# Reshaping a nanobody against a CesT family chaperone

Our target is a Tir chaperone (CesT) family protein from Succinivibrio dextrinosolvens: MENLKYQEYLQLLGKNLGLDLSFDENNVCEILVNSNDVVDIVANPDDHNLILSSVIAPDLPDPVSYSVIIDILDLALGPVLTRGGNCPVVGRDPENGMLVLYQVCTEAFIDNGFLPDIFMDFFKFKLSISQHLEKNAAKESSDKPAWIVTA

Our starting binder is a nanobody of 125 residues: QVQLVESGGGSVQAGGSLRLSCAASGQTGVLLGRGWFRQAPGKEREGVAALDVFEGSTYYADSVKGRFTVSLDNAKNTVYLQMNSLKPEDTALYYCAASSEYSTEVLNPSSYQYWGQGTQVTVSA

Co-folded model of the target and the binder:
């Protein structure tokens, strides 16, 4: 790995977070936030971007209620309608079934948006999704749903 | 293992000033909040000042507003408490604290997972 620019982005983020951050041999940096929450940063220098990624839920229940599906779809569209491009996206990975929050950050977006601010906004949104899903599941049941990765 | 090391405590006459420092090291995850707490003999630990890393906002107990200032030096991973116009009522053991979890109750001790050993501040009449 020879891309000093991406190391510099990561070092600035680390300085703001009080962490020594580095990419591994797969161009991934794993950052622990809020106890058990992980945000992965994947560098793609050849594509001129970074990807922020965090697992919202490792699996959805089977069967899943329609109200949970509607809730997820509503949450997924919110940032697109209010923020436009370069927004975080909610999706289900078809290969492993995980509900994932991810955001593609182009070099231009990172340079304009300052990576530490982008990172904090990403995590705030992940936290709000997790809390929202947990709250709505509680309205349908008194028990905390086991399938949601909580804050 | 997060380690918090306070310094800057001591004795001062009423009306004087002190600056407390708290250096953090050994963190494996993000510290979302930094705070100062104090405990006088026979009293419960109370929040004095806190800083929210997300918003950069500062918070103060009513008893210290206008006299105390909390700040963060990211480069040194150190939070400061500047204490001016000190009163005998400010005499206490001062603790710094850090949180790895998001919370809106930033002056509540239960919001913090990591604590320093404390530094004594004594204000003489």
């Amino acid at each position: 790995m020879e891309n000093l620019k991406y190391q510099e982005y990561l070092q600035l983020l680390g300085k703001n977070l009080g962490l020594d951050l580095s990419f591994d041999e797969n161009n991934v940096c794993e950052i622990l936030v809020n106890s058990n929450d992980v945000v992965d940063i994947v560098a793609n220098p050849d594509d001129h971007n970074l990807i922020l990624s965090s697992v919202i839920a490792p699996d959805l229940p089977d069967p899943v209620s329609y109200s949970v599906i509607i809730d997820i779809l509503d949450l997924a569209l919110g940032p697109v309608l209010t923020r436009g491009g370069n927004c975080p996206v909610v999706g289900r990975d078809p290969e492993n079934g995980m509900l994932v929050l991810y955001q593609v950050c182009t070099e231009a977006f990172i340079d304009n948006g300052f990576l530490p601010d982008i990172f904090m906004d990403f995590f705030k949104f992940k936290l709000s999704i997790s809390q929202h899903l947990e709250k709505n599941a509680a309205k349908e049941s008194s028990d905390k749903p086991a399938w949601i990765v909580t804050a | 293992q997060v380690q918090l090391v306070e310094s800057g405590g001591g004795s001062v006459q009423a009306g004087g000033s002190l600056r407390l420092s708290c250096a953090a090291s050994g963190q494996t995850g993000v510290l979302l909040g930094r705070g100062w707490f104090r405990q006088a003999p026979g009293k419960e630990r109370e929040g004095v000042a806190a800083l929210d890393v997300f918003e950069g906002s500062t918070y103060y107990a009513d008893s210290v507003k206008g006299r105390f200032t909390v700040s963060l030096d990211n480069a040194k991973n150190t939070v400061y408490l500047q204490m001016n116009s000190l009163k005998p009522e400010d005499t206490a053991l001062y603790y710094c604290a850090a949180s790895s979890e998001y919370s809106t109750e930033v002056l509540n001790p239960s919001s913090y997972q990591y604590w320093g050993q404390g530094t004594q501040v004594t204000v003489s009449a």

Let's look at the site. The target offers helical residues K15 to L17, a loop at G18 and L19, and a strand from I31 to N34 that leads into S35. Alongside lies a largely nonpolar helical surface formed by F119, M120, F123, K124 and L127. Numbering is sequential along each chain, with no antibody scheme applied.

All the structures and binding effects we discuss are computed, with nothing measured. We compare each mutant with the parent sequence, meaning the best design up to that point.

## F54M

The predicted effect of F54M, in CDR2, is improved target engagement. The phenylalanine rests against target M120, F123 and K124. Methionine keeps those partners, reaches L127 as well, and makes a backbone hydrogen bond to K124. A flexible chain may settle onto this helix more easily than a rigid ring. We carry M54 forward.

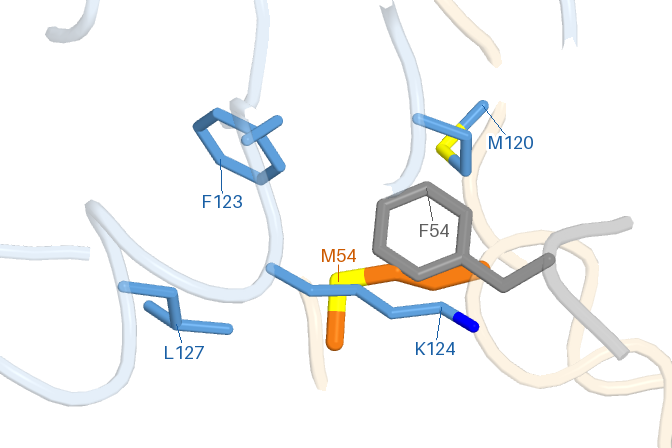
F54M beside target M120, F123, K124 and L127, with the old side chain gray, the new one orange and target residues blue. The close-ups each come from a single predicted structure, whose polar contacts are dashed; the text follows the consensus of the predictions, so the two can differ.

## L32W

For L32W, in the binder's CDR1, the computation gives tighter binding. Leucine touches target V33 and N34. Tryptophan keeps V33, hydrogen bonds to its backbone, and extends to M120 and F123, so bridging strand and helix is a plausible source of the gain.

Elsewhere, binder E101 gains contact with target N34 and a hydrogen bond to the S35 backbone. Binder Q27 leaves target G18, and binder M54 loses target M120 and its bond to K124. W32 joins the parent sequence.

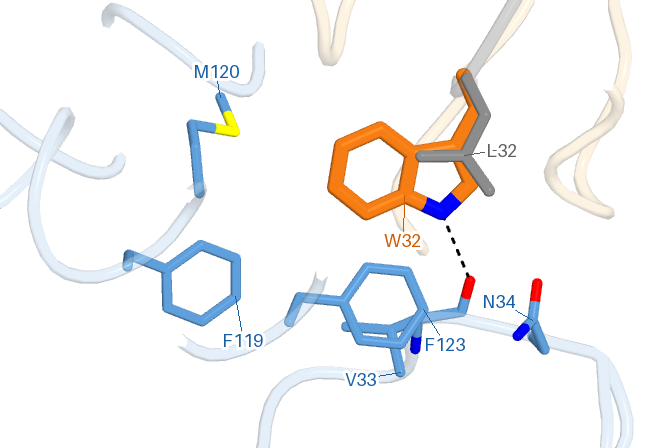
L32W with target V33, N34, F119, M120 and F123.

## E105D

Once we make E105D in CDR3, binding is expected to stay level with the parent sequence. Neither acid has a lasting contact with the target, so shortening the side chain presumably changes little. We keep E105.

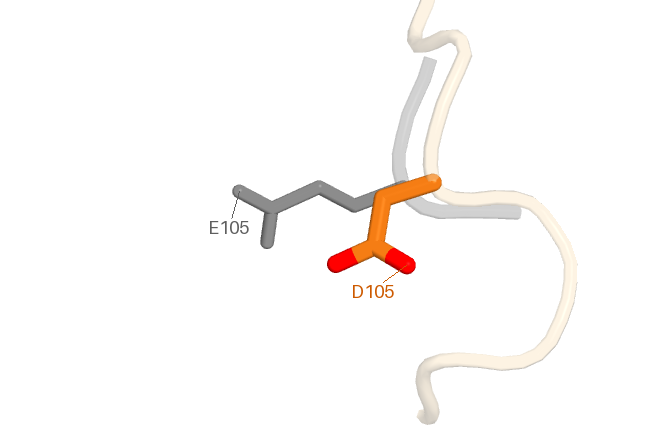
E105D, with no target residue near enough to draw.

## V53L and M54L

Together, V53L and M54L in CDR2 are predicted to improve engagement. Position 53 stays peripheral, grazing target N16 now as well as M120. At 54, leucine holds target F123 and K124 and trades L127 for M120. Binder V30 loses its packing against target V33.

Leucine may fit the helix more snugly, but we cannot divide the credit between simultaneous replacements. Both go forward.

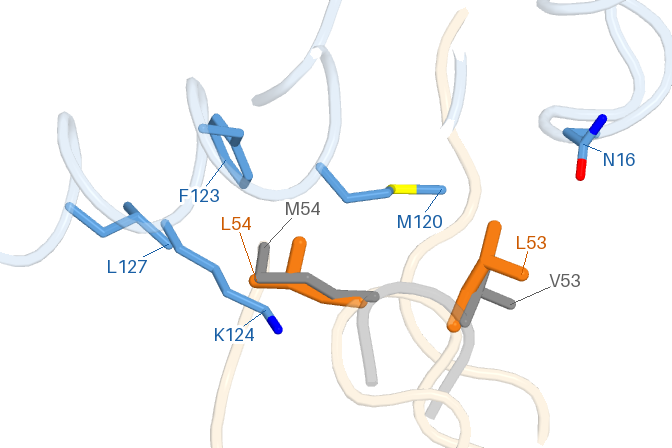
V53L and M54L with target N16, M120, F123, K124 and L127.

## S100D

Computed binding is essentially unaltered by S100D in CDR3. Serine and aspartate both just skim target V33, N34 and S35, and the new charge finds no partner. S100 stays.

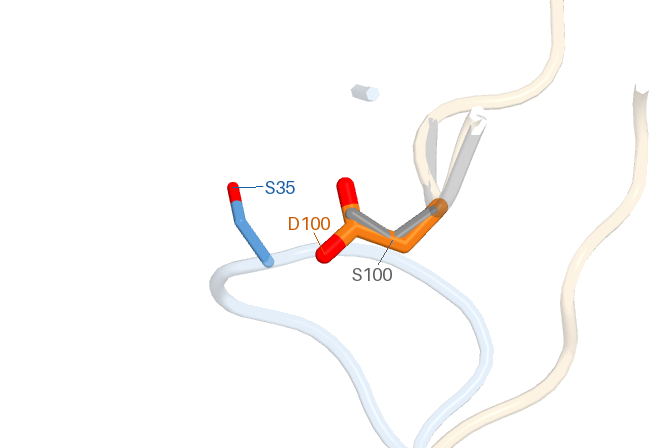
S100D beside target S35.

## L53I and S100Y

With L53I in CDR2 and S100Y in CDR3, binding is expected to decrease. Isoleucine still brushes target M120 but drops N16, while tyrosine brushes target V33 and N34 but drops S35. Such faint contacts don't explain the loss or tell us which replacement causes it. We take neither.

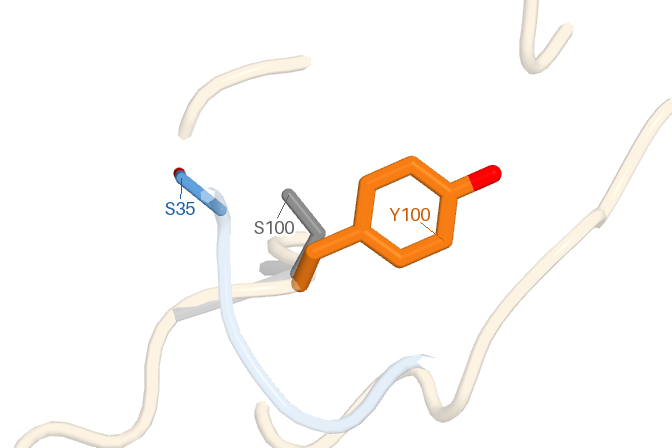
The S100Y replacement beside target S35.

## T28S

Modelled engagement with T28S, in CDR1, is comparable to the parent sequence. Either residue only grazes target L19 and L32, which suggests that threonine's methyl group contributes little. We retain T28.

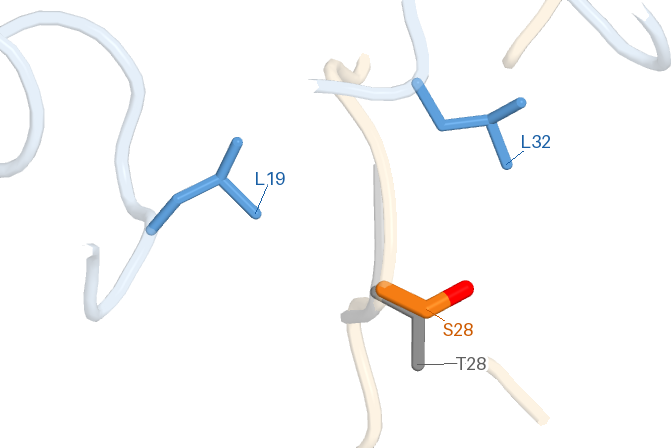
T28S near target L19 and L32.

## V30T

For V30T, also in CDR1, we compute far weaker binding. Valine lies against target L17, while its backbone hydrogen bonds to the backbone of target L32. The mutant cannot be placed reliably on the target, so we have no new contacts to read.

Threonine has nearly the same shape, with a hydroxyl in place of a methyl. The likely cost is burying a polar group against a leucine. V30 remains.

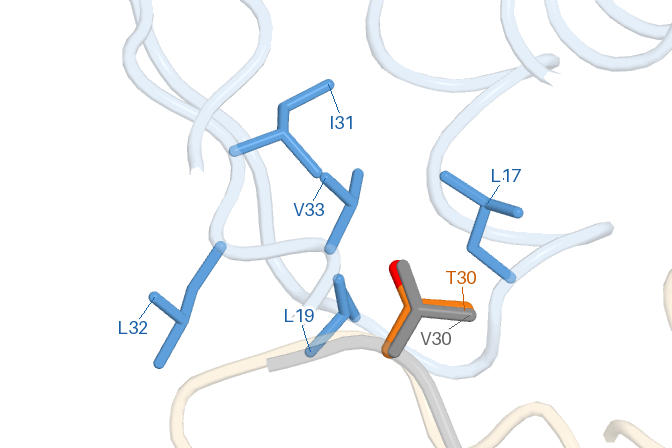
V30T overlaid on the parent's pose, with target L17, L19, I31, L32 and V33.

## G29M

When we consider G29M in CDR1, binding is expected to hold steady. Glycine hardly reaches target L19 and L32, whereas methionine packs against that L32. Notice that an added contact need not bring a predicted gain. The parent sequence keeps its glycine.

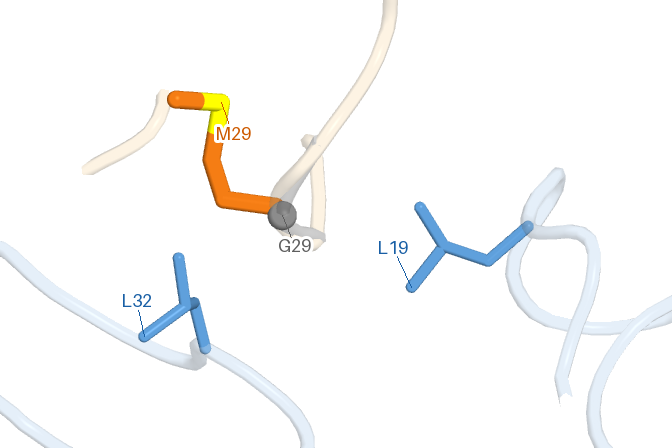
G29M near target L19 and L32.

## W32M

The predicted effect of W32M in CDR1 is sharply reduced engagement. Methionine retains target F123 but loses V33, M120 and the hydrogen bond to the V33 backbone. Binder E101 also loses its bond to the target S35 backbone.

Binder Q27 and V30 regain target G18 and V33, respectively, and binder S100 pairs its backbone with that of target N34. Apparently none of this replaces the bridge from strand to helix. We keep W32.

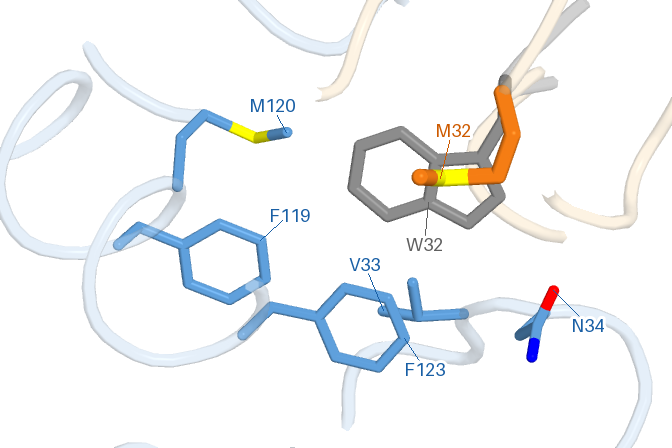
W32M with target V33, N34, F119, M120 and F123.

## E55R

The computation for E55R, in CDR2, shows binding about unchanged. Glutamate forms a salt bridge with target K124, while arginine makes no persistent contact. Binder V30 meanwhile regains target V33. Perhaps that compensates, or perhaps competition from water makes the salt bridge worth little. E55 stays.

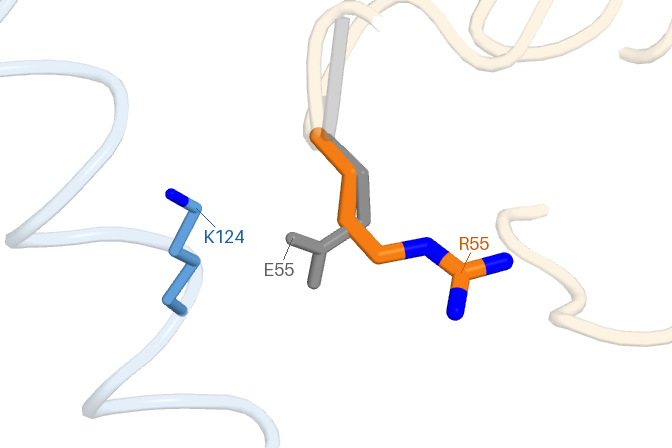
E55R beside target K124.

## L53G and L54H

Once L53G and L54H enter CDR2, binding is expected to fall steeply. Glycine keeps just a faint touch on target N16. Histidine hydrogen bonds to N16 and retains M120, but gives up F123 and K124. Binder V30 picks up target V33.

Lost nonpolar packing could be responsible, as could a loop loosened by glycine, and this mutant cannot separate the two. We retain both leucines.

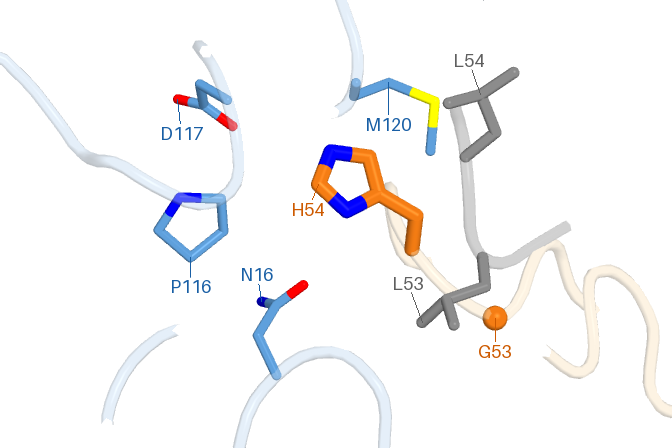
L53G and L54H, with the parent overlaid on the new pose, near target N16, P116, D117 and M120.

## L53F

Predicted engagement with L53F, in CDR2, is comparable to the parent sequence. Where leucine only brushes target N16 and M120, phenylalanine packs against both and adds L17. There seems to be room for a ring, though the contacts don't explain why it earns nothing. L53 stays.

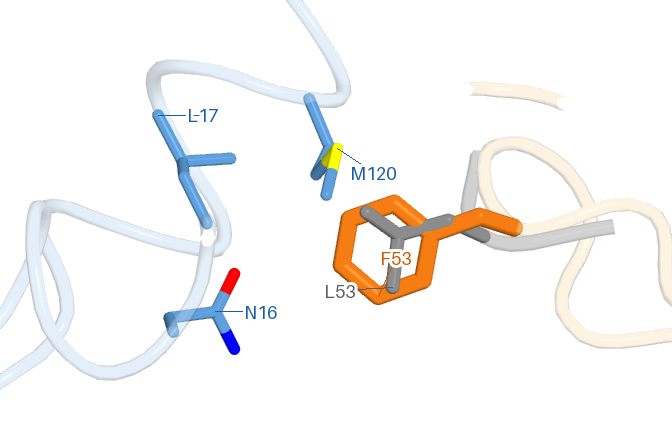
L53F with target N16, L17 and M120.

## Y102L

Computed binding is weaker for Y102L in CDR3. Tyrosine leans on target L127 and makes a backbone hydrogen bond to N34. Leucine keeps L127 and adds F123, but that bond disappears. Binder L54 loses target M120 and binder E101 loses its packing on target S35, although binder N74 now meets target N16.

Tyrosine may help hold CDR3 in position against the end of the strand, and we keep it.

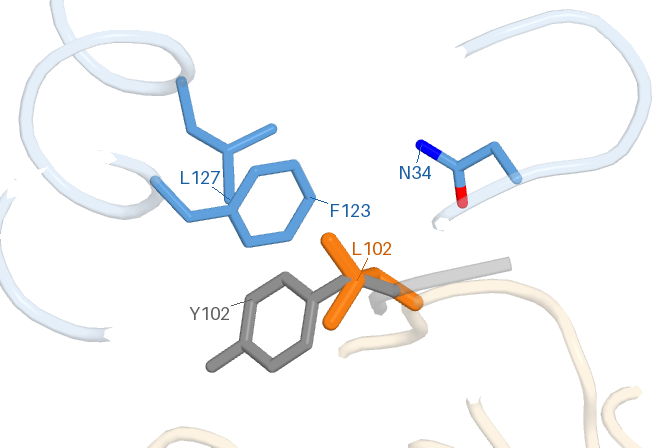
Y102L with target N34, F123 and L127.

## W32E

With W32E in CDR1, binding is expected to decrease greatly. Tryptophan spans target V33, M120 and F123, whereas the mutant yields no trustworthy bound arrangement. We can infer that a smaller, charged side chain is poorly suited to this nonpolar patch. W32 remains.

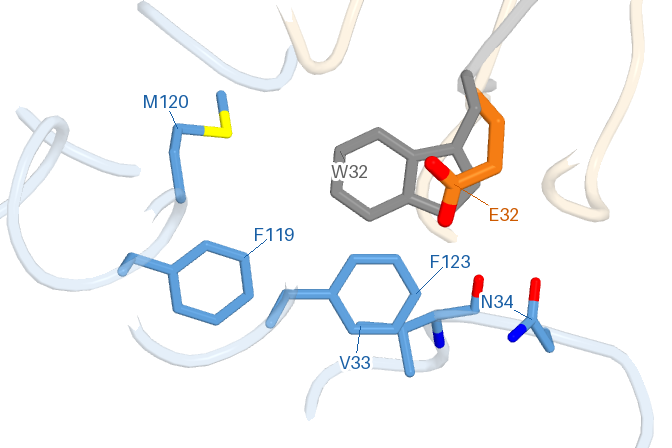
W32E overlaid on the parent's pose, with target V33, N34, F119, M120 and F123.

## S100P

S100P, in CDR3, has little predicted effect on engagement. Proline skims target V33, N34 and S35 just as serine does. Binder N74 gains a hydrogen bond to the target K15 backbone, while binder E101 stops packing against target S35. The loop seems to tolerate the constraint, but we stay with serine.

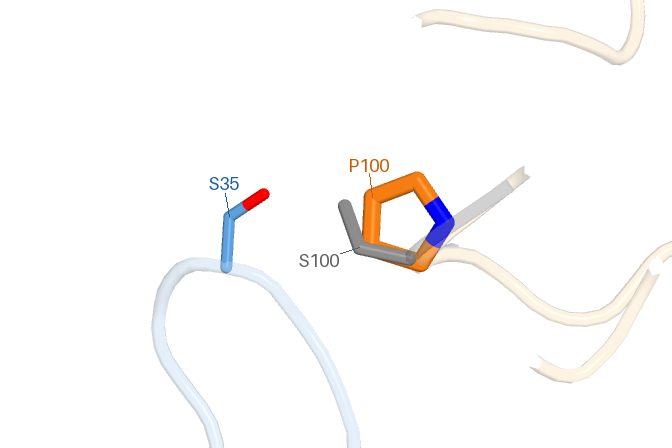
S100P beside target S35.

## L54F

For L54F, which restores the starting residue at this CDR2 position, we compute much weaker binding. Phenylalanine keeps target F123 and K124, exchanges M120 for L127, and makes a backbone hydrogen bond to K124. Binder V30 regains target V33, and binder E55 loses its salt bridge.

Recall that E55R loses the same bridge at no clear predicted cost, so the ring's fit against the helix is the likelier problem. We keep L54.

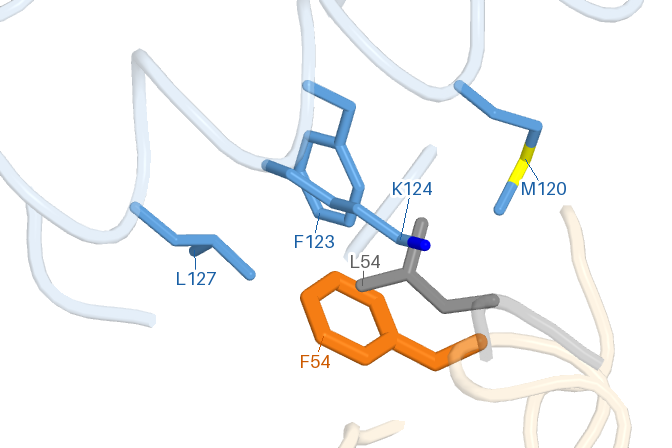
L54F with target M120, F123, K124 and L127.

## L32W, V53L and F54L together

The best design overall carries L32W, V53L and F54L, the last reached by way of methionine. It is predicted to bind far better than the starting nanobody, and its interface is modelled with confidence.

Here is its sequence: QVQLVESGGGSVQAGGSLRLSCAASGQTGVLWGRGWFRQAPGKEREGVAALDLLEGSTYYADSVKGRFTVSLDNAKNTVYLQMNSLKPEDTALYYCAASSEYSTEVLNPSSYQYWGQGTQVTVSA

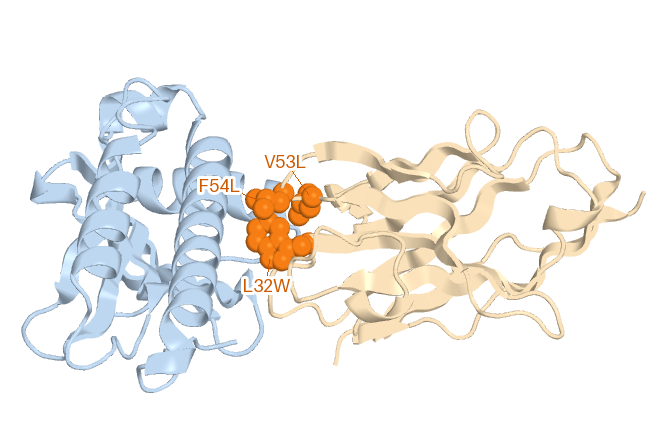
The whole final complex, with the target pale blue, the binder pale orange and the side chains from L32W, V53L and F54L as orange spheres.

So what does this target want? In CDR1, the predictions favor tryptophan at binder position 32, where it hydrogen bonds to the target strand and reaches across to M120 and F123. They favor nonpolar valine at 30, against target L17, with its backbone paired to the strand. In CDR2, they favor a nonaromatic, hydrophobic side chain at 54, such as leucine, lying on target M120, F123 and K124. In CDR3, they prefer tyrosine to leucine at 102, beside target N34 and L127.

Binder Q27 and E101 add hydrogen bonds to the target's L17 backbone and S35, respectively, though neither is tested by replacement. Binder positions 28, 29, 53, 55, 100 and 105 accept the single replacements tried, with no clear predicted gain.

The predictions advise against the pairs L53I with S100Y and L53G with L54H. Among single replacements, they most strongly disfavor a polar group at 30, a smaller or charged side chain at 32, and a phenyl ring at 54.